# A nanobody against a Xanthobacter phage tail assembly protein

Target, a Xanthobacter phage tail assembly protein (possibly a single domain of it): MASTTITLDEPVLGHGGEIRTLTVREPKGHEFFEFGEPFSHARNPDGTIYSIEIDGVLKKYVAACVENAGEPELMRLCLADAMAVKDAVLGFFTGARLKNSAKSATS

Starting nanobody: QVQLQESGGGLVQPGGSLRLSCAASGFTFSKSSMRWYRQAPGEEREFVAFINSSGKVTNYADSVKGRFTISRDNGKNTLYLQMNSLKPEDTAVYFCVAILDQIVPSWGQGTQVTVSS

In silico complex, binder last:
Amino acid sequence: MASTTITLDEPVLGHGGEIRTLTVREPKGHEFFEFGEPFSHARNPDGTIYSIEIDGVLKKYVAACVENAGEPELMRLCLADAMAVKDAVLGFFTGARLKNSAKSATS
Amino acid sequence: QVQLQESGGGLVQPGGSLRLSCAASGFTFSKSSMRWYRQAPGEEREFVAFINSSGKVTNYADSVKGRFTISRDNGKNTLYLQMNSLKPEDTAVYFCVAILDQIVPSWGQGTQVTVSS
């Protein structure tokens, strides 16, 4: 199972002492079925497509997938570190889609 | 038009090092996460490394952890892969990959890495 380690710019204090790194595991299939997509597609007026993050869903994945910190520690993250956690979670979803593209990507 | 061009591949002996580069153009590199994949003959492409847009968040396949380092220079629109302690199992074509708008993958042409005694 894949995981991402994040070195915090500003460590936070947990019950077991100072937390300097977070471990973010890949979401499980049953979590995807329960929580749903963390982003959706939207259309610009010129017809191009972009992604919109779904914050309520993303929060559920952050809570489930950060292995060495709970909500109290997560609520104390500085902005840069919180964005890094979000990027790690979203990275697993884009990676999963890319894995399907990699299997079907032929020249 | 998105372009990704890998370079730095070659022939190296086991235990050696190589540094791959990927020059990017045609999109906002500094706002995109980037990945390295590789493909050995007769196999599917496999994930090697991930880096987020700022470079702060990285992730690696277990087979390369501790030996490979992904990095980026957003001022030069260039992605890197430092490959140390190379093994014959690392022999593959290495691709850089961008996912535009978190949806649309764009692949480079690849650079060959061969690790042989």

The site on the target combined a helical stretch, roughly A80 to A105, with neighboring strands. One strand region ran near T4 and T7, and another included F39, H41 and I49 to E53. The nanobody faced this surface with its CDR loops and part of its framework. Both chains are numbered sequentially, so nanobody positions do not follow an antibody numbering scheme.

Every structure and outcome here was computed, and no measurement of affinity backs these predictions. Each design was made from the best so far, called the working design, and compared with it. All changes were to the nanobody.

## CDR3 and CDR1 at the strands and helix

The first design, D101L/I103L in CDR3, scored far below the starting nanobody. D101 had rested against the target's Y50 and hydrogen-bonded through its own backbone to S51, while I103 lay against the target's H41. The altered nanobody could not be placed reliably, so there were no new contacts to examine. Replacing a charged aspartate with leucine was the larger chemical step, but this pair alone could not show which change was responsible.

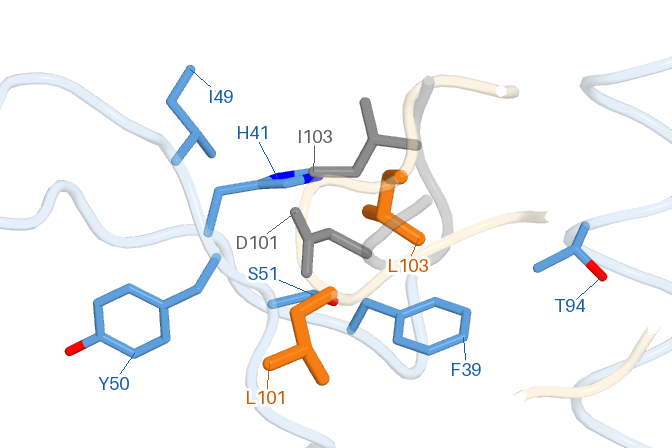
The D101L/I103L changes near target F39, H41, Y50 and S51, with old side chains in gray, new ones in orange and target residues in blue. Dashes in these pictures mark polar contacts in a single prediction; the discussion ignores those that don't recur across predictions.

R35N/D101L also came out far behind in the prediction. In CDR1, R35 had touched the target's T94 and hydrogen-bonded to it and to the backbone of G91. Asparagine can form hydrogen bonds too, but it is much shorter than arginine and may have lacked the reach. With D101 also replaced and the docking again uncertain, that remained an inference.

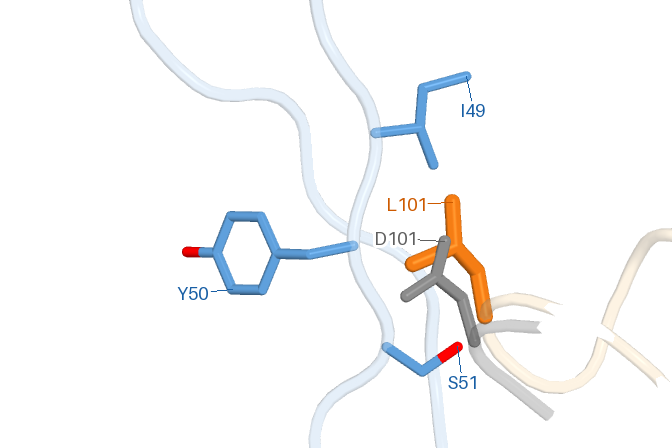
The D101L change beside target I49, Y50 and S51.

I99E/P105F, both in CDR3, scored above the starting nanobody. I99 had made nonpolar contact with the target's T94 and L98. Glutamate gave up L98 but stayed against T94 and added a hydrogen bond to it. Meanwhile, F105 covered both T94 and L98, where proline had reached only L98. Threonine offers a hydroxyl and a methyl group, so a polar partner beside a nonpolar one plausibly suited it.

Nearby, R35 lost its close packing against T94, and D101 traded the bond from its own backbone to the target's S51 for side-chain hydrogen bonding. Neither change could be credited alone, and both were carried forward in the new working design.

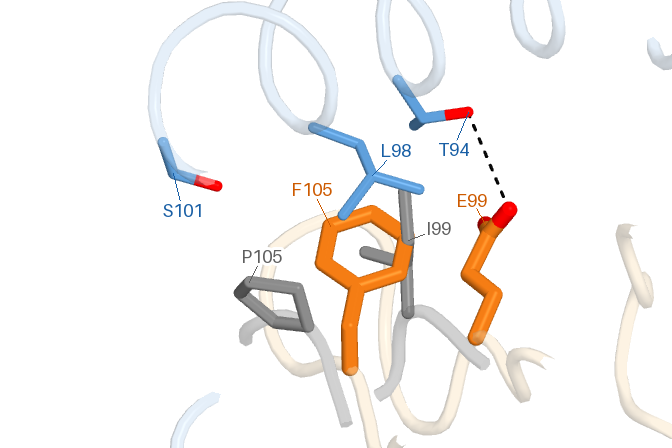
The I99E/P105F changes beside target T94, L98 and S101.

I103L on its own scored about level with the working design. Isoleucine had been lying against the target's H41 and I49, whereas leucine kept H41 and exchanged I49 for F39 and R97. These similarly sized nonpolar side chains seemed interchangeable here, which cast suspicion on D101L in the first design. I103 was retained.

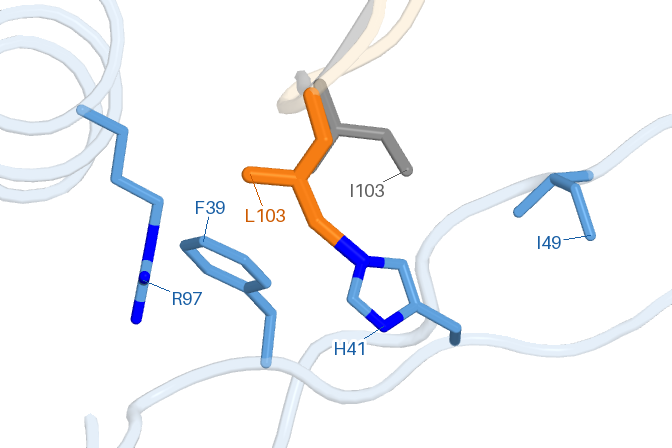
The I103L change among target F39, H41, I49 and R97.

## CDR2 beside the target's first strand

T58Y/N59S was far inferior by the score. The original CDR2 residues had only grazed the target, T58 at T4 and N59 at S3, T4 and F92. The new design had no dependable binding position, and the loss of such light contacts did not explain so large a drop. A bulky tyrosine might have crowded the target's strand, but its effect could not be separated from that of the serine.

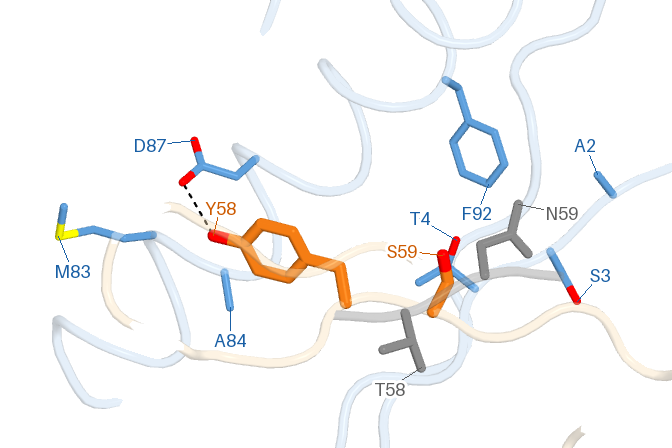
The T58Y/N59S changes near target S3, T4, D87 and F92.

## Positions facing G91, T94 and H41

R35Y/D101L scored below the working design. Tyrosine kept a hydrogen bond to the target's T94, but bonded to the backbone of G95 in place of G91 and leaned on G95 and L98. Leucine at 101 only brushed the target's I49 and S51, giving up the aspartate's contact with Y50 and its hydrogen bonds to the side chain and backbone of S51. A leucine side chain cannot make such bonds, which offered one likely cost, although the tyrosine may have contributed too.

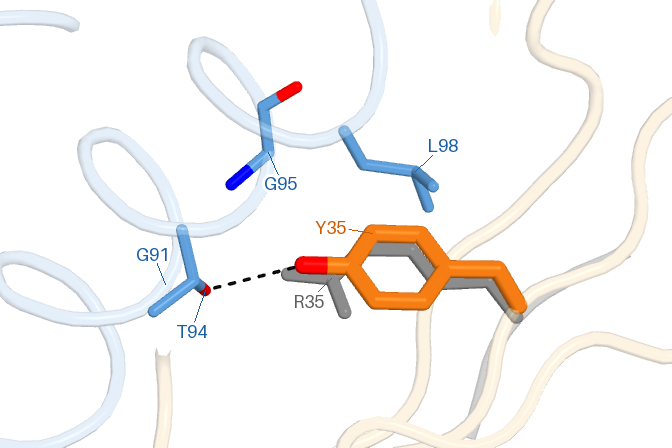
The R35Y change beside target G91, T94, G95 and L98.

I103S came out roughly even in the prediction. Serine made only glancing contact with the target's H41, where isoleucine had sat against H41 and I49. Together with the leucine result, this suggested that the contacts at 103 contributed little. A residue can touch the target without being needed, although this change offered no reason to replace I103.

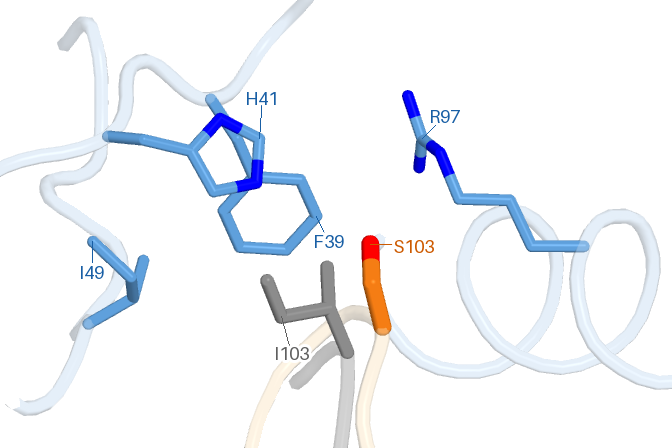
The I103S change near target F39, H41, I49 and R97.

The single change R35S fell far behind in the prediction. Arginine had supplied hydrogen bonds to the target's G91 backbone and T94, and with serine the complex could no longer be modelled with confidence. This design isolated the importance of R35. Its long, hydrogen-bonding side chain probably spanned a gap that serine and asparagine could not. That reading also fitted tyrosine, which was large enough to reach the helix, though it bonded differently.

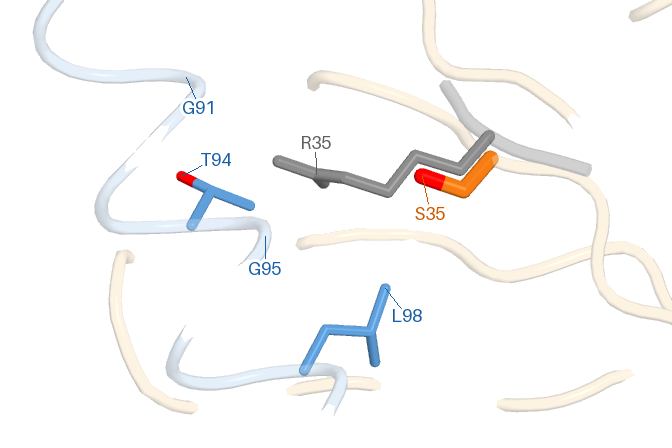
The R35S change facing target G91, T94, G95 and L98.

## The nonpolar surfaces around F92 and F39

N59M was superior by the score. Where asparagine had skimmed the target's S3, T4 and F92, methionine settled against T4, A88, G91 and F92. Its long, flexible, nonpolar side chain appeared to fill a space between strand and helix that a shorter polar one left open. The neighboring T58 also gained a hydrogen bond from its backbone to the target's T4, and D101 came into closer contact with S51. M59 joined the working design.

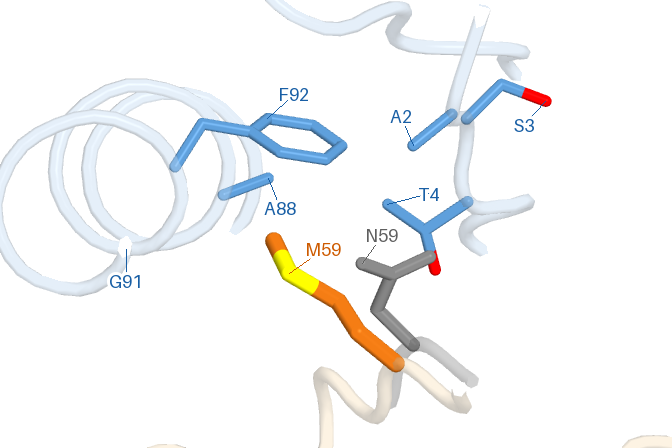
The N59M change among target T4, A88, G91 and F92.

Q102L, in CDR3, came out ahead in the prediction. Glutamine and leucine touched the same target residues, F39, S51 and T94, and I103 actually lost its contact with I49, so the contacts alone did not explain the gain. The glutamine had made no hydrogen bond to the target. Leucine may therefore have covered this partly nonpolar patch without the cost of burying an unpaired amide. L102 was carried forward.

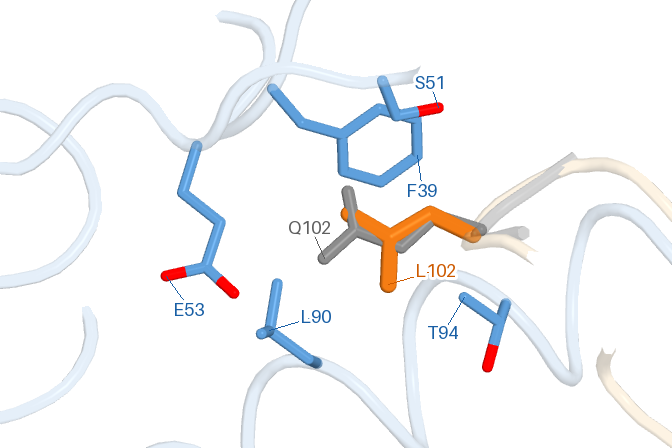
The Q102L change near target F39, S51, L90 and T94.

## Along the helix from G91 to L98

F50V, in CDR2, scored far below the working design. The phenylalanine ring had lain over the target's G91, while valine made no consistent contact with the target. M59 also lost its hold on A88 and G91. Because glycine has no side chain, it leaves an exposed patch on a helix that a broad ring can cover. The ring may also have supported the methionine beside it.

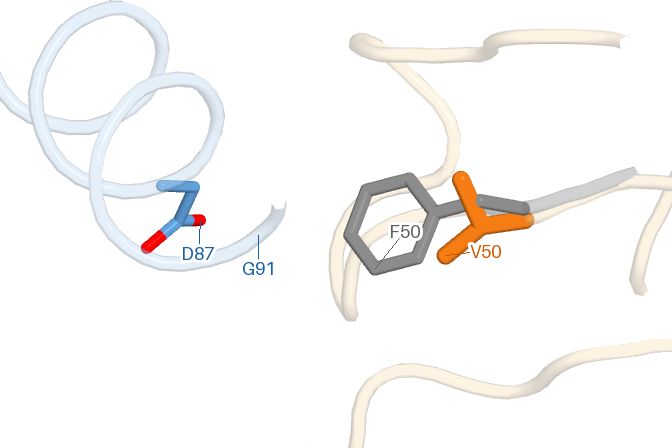
The F50V change beside target D87 and G91.

With F105N, the score was essentially unchanged, and F105 stayed. Asparagine remained against the target's L98 but lost the ring's contact with T94. An aromatic residue was apparently unnecessary at 105 in this setting. That hinted that E99 had mattered more in the earlier I99E/P105F gain, although I99E was never tested alone.

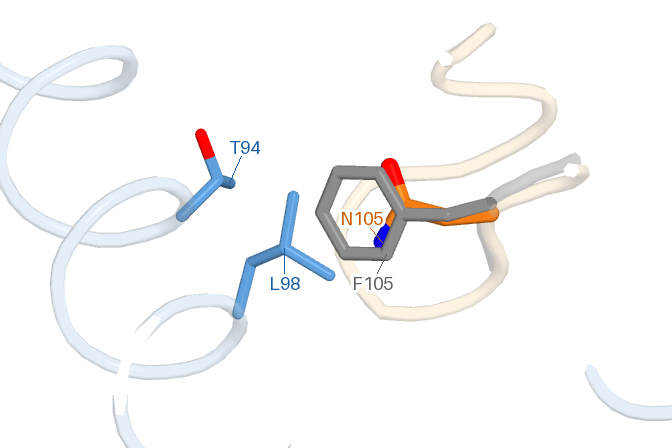
The F105N change beside target T94 and L98.

E99P/F105A came out far behind in the prediction. Each new residue only brushed the target's L98, so the glutamate's hydrogen bond and the close packing around T94 from these positions disappeared. R35 made new contacts with T94 and L98, but framework residue Y37 lost L98, and D101 lost its hydrogen bonds to S51. Proline restricts the backbone and may have reshaped CDR3. The tolerance of asparagine at 105 made E99P the likelier cause, without clearing the smaller alanine.

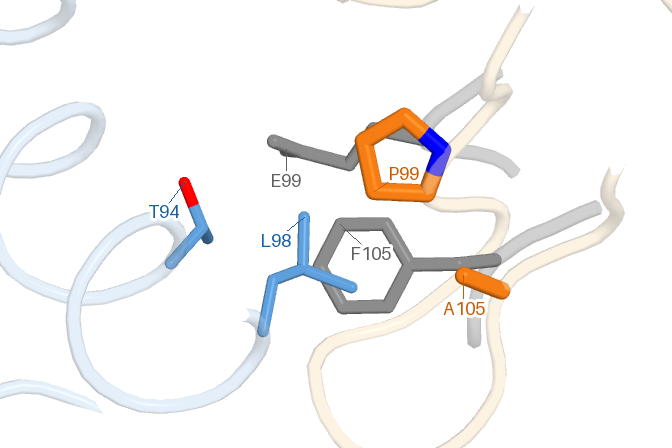
The E99P/F105A changes beside target T94 and L98.

## CDR3 and CDR2 around S51, G91 and T94

D101W/L102P was inferior by the score. Tryptophan still lay against the target's Y50 but lost the aspartate's packing and hydrogen bonds at S51. Proline touched S51 while giving up the leucine's contacts with F39 and T94. Either loss could have mattered. As with leucine at 101, a more hydrophobic residue did not reproduce the aspartate's polar pairing with the strand.

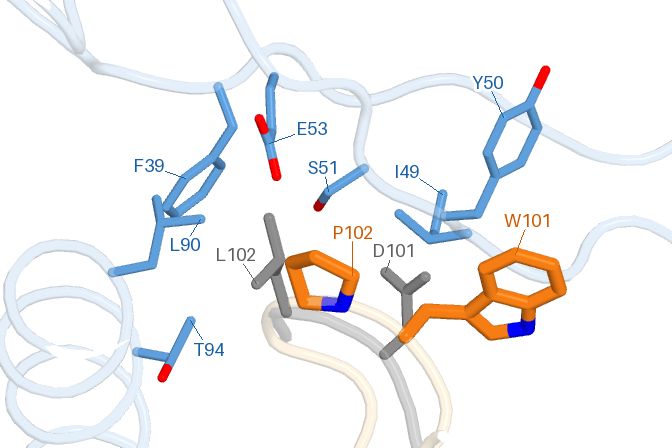
The D101W/L102P changes near target F39, Y50, S51 and T94.

F50L scored below the working design. Leucine just reached the target's G91, where phenylalanine had fitted closely, and a new contact between the nanobody's Y37 and the target's A102 did not compensate. The drop was smaller than with valine. Predicted binding thus followed the order phenylalanine, leucine, valine, consistent with a need for size and a flat surface at 50.

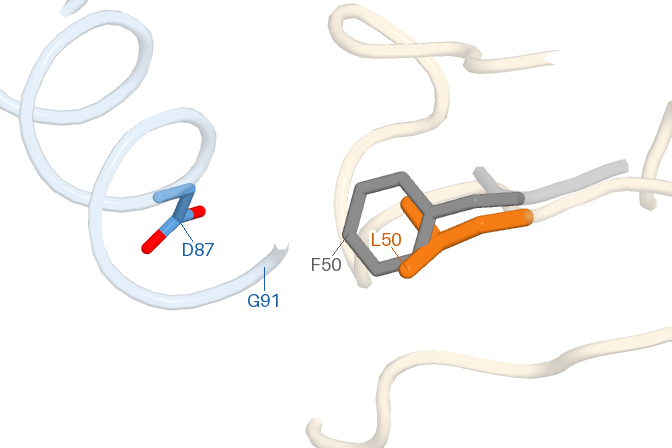
The F50L change beside target D87 and G91.

By the score, E99V/L102I was far inferior. Valine kept contact with the target's T94 but could not hydrogen-bond to it as glutamate had. Isoleucine stayed against F39 and S51, and met T94 through a hydrogen bond from its own backbone instead of by packing. R35 lost its hydrogen bond to T94 while gaining contact with T94 and L98, and M59 slipped off G91. Disrupted side-chain bonding around T94 was a plausible cause, though isoleucine's different branching might also have fitted poorly.

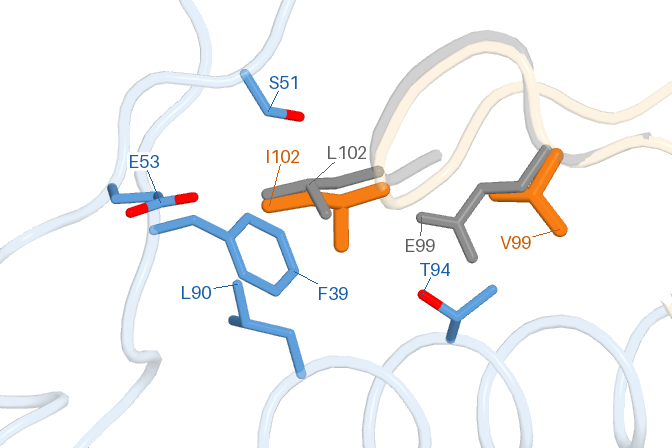
The E99V/L102I changes near target F39, S51, L90 and T94.

V104Y, in CDR3, finished about level in the prediction. Valine had made no lasting contact with the target, and tyrosine merely grazed I49. D101 gained a bond from its own backbone to the target's S51, and I103 regained I49, with no clear benefit. Position 104 seemed to lie at the margin of the interface, and the change was not kept.

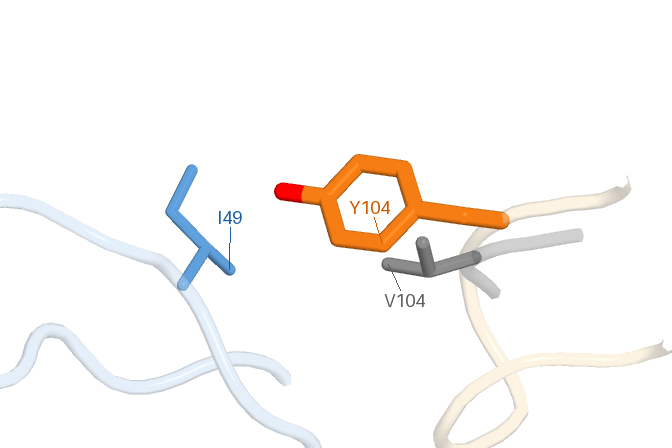
The V104Y change near target I49.

## The whole interface

The best design combined N59M/I99E/Q102L/P105F. It scored far above the starting nanobody, and its interface was predicted with confidence.

Final nanobody: QVQLQESGGGLVQPGGSLRLSCAASGFTFSKSSMRWYRQAPGEEREFVAFINSSGKVTMYADSVKGRFTISRDNGKNTLYLQMNSLKPEDTAVYFCVAELDLIVFSWGQGTQVTVSS

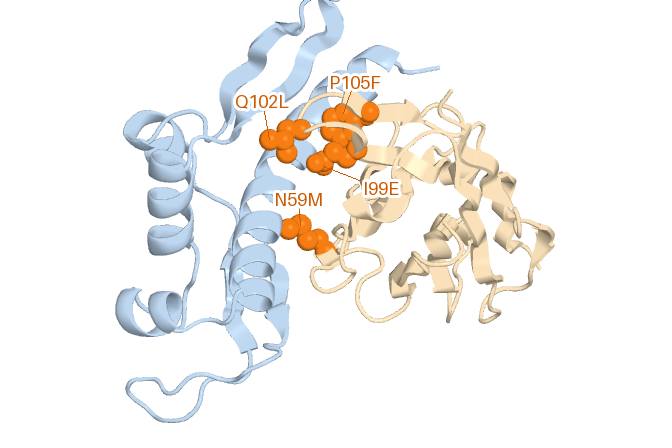
The final complex, with the target in pale blue, the nanobody in pale orange and side chains that differ from the start as orange spheres.

The predictions favored a binder that covered the helix around G91 and gave T94 polar partners. The clearest evidence supported a long hydrogen-bond donor, arginine, at nanobody position 35 and a broad aromatic ring at 50. They also favored a flexible nonpolar methionine at 59, against the target's A88 and F92, and leucine at 102, against F39. Glutamate at 99 and aspartate at 101 appeared to suit the target's T94 and S51 respectively, although both were only ever changed alongside another residue.

Other modelled contacts went untested. The nanobody's K56 formed salt bridges with the target's D9 and D81, N52 bonded to D87, V57 lay against I6, A84 and A88, and Y37 and W107 covered L98. Positions 103, 104 and 105 tolerated the single changes tried. The predictions argued against shortening R35 or shrinking F50 and, less directly, against nonpolar replacements at 99 and 101, proline at 99 or 102, and the T58Y/N59S pair.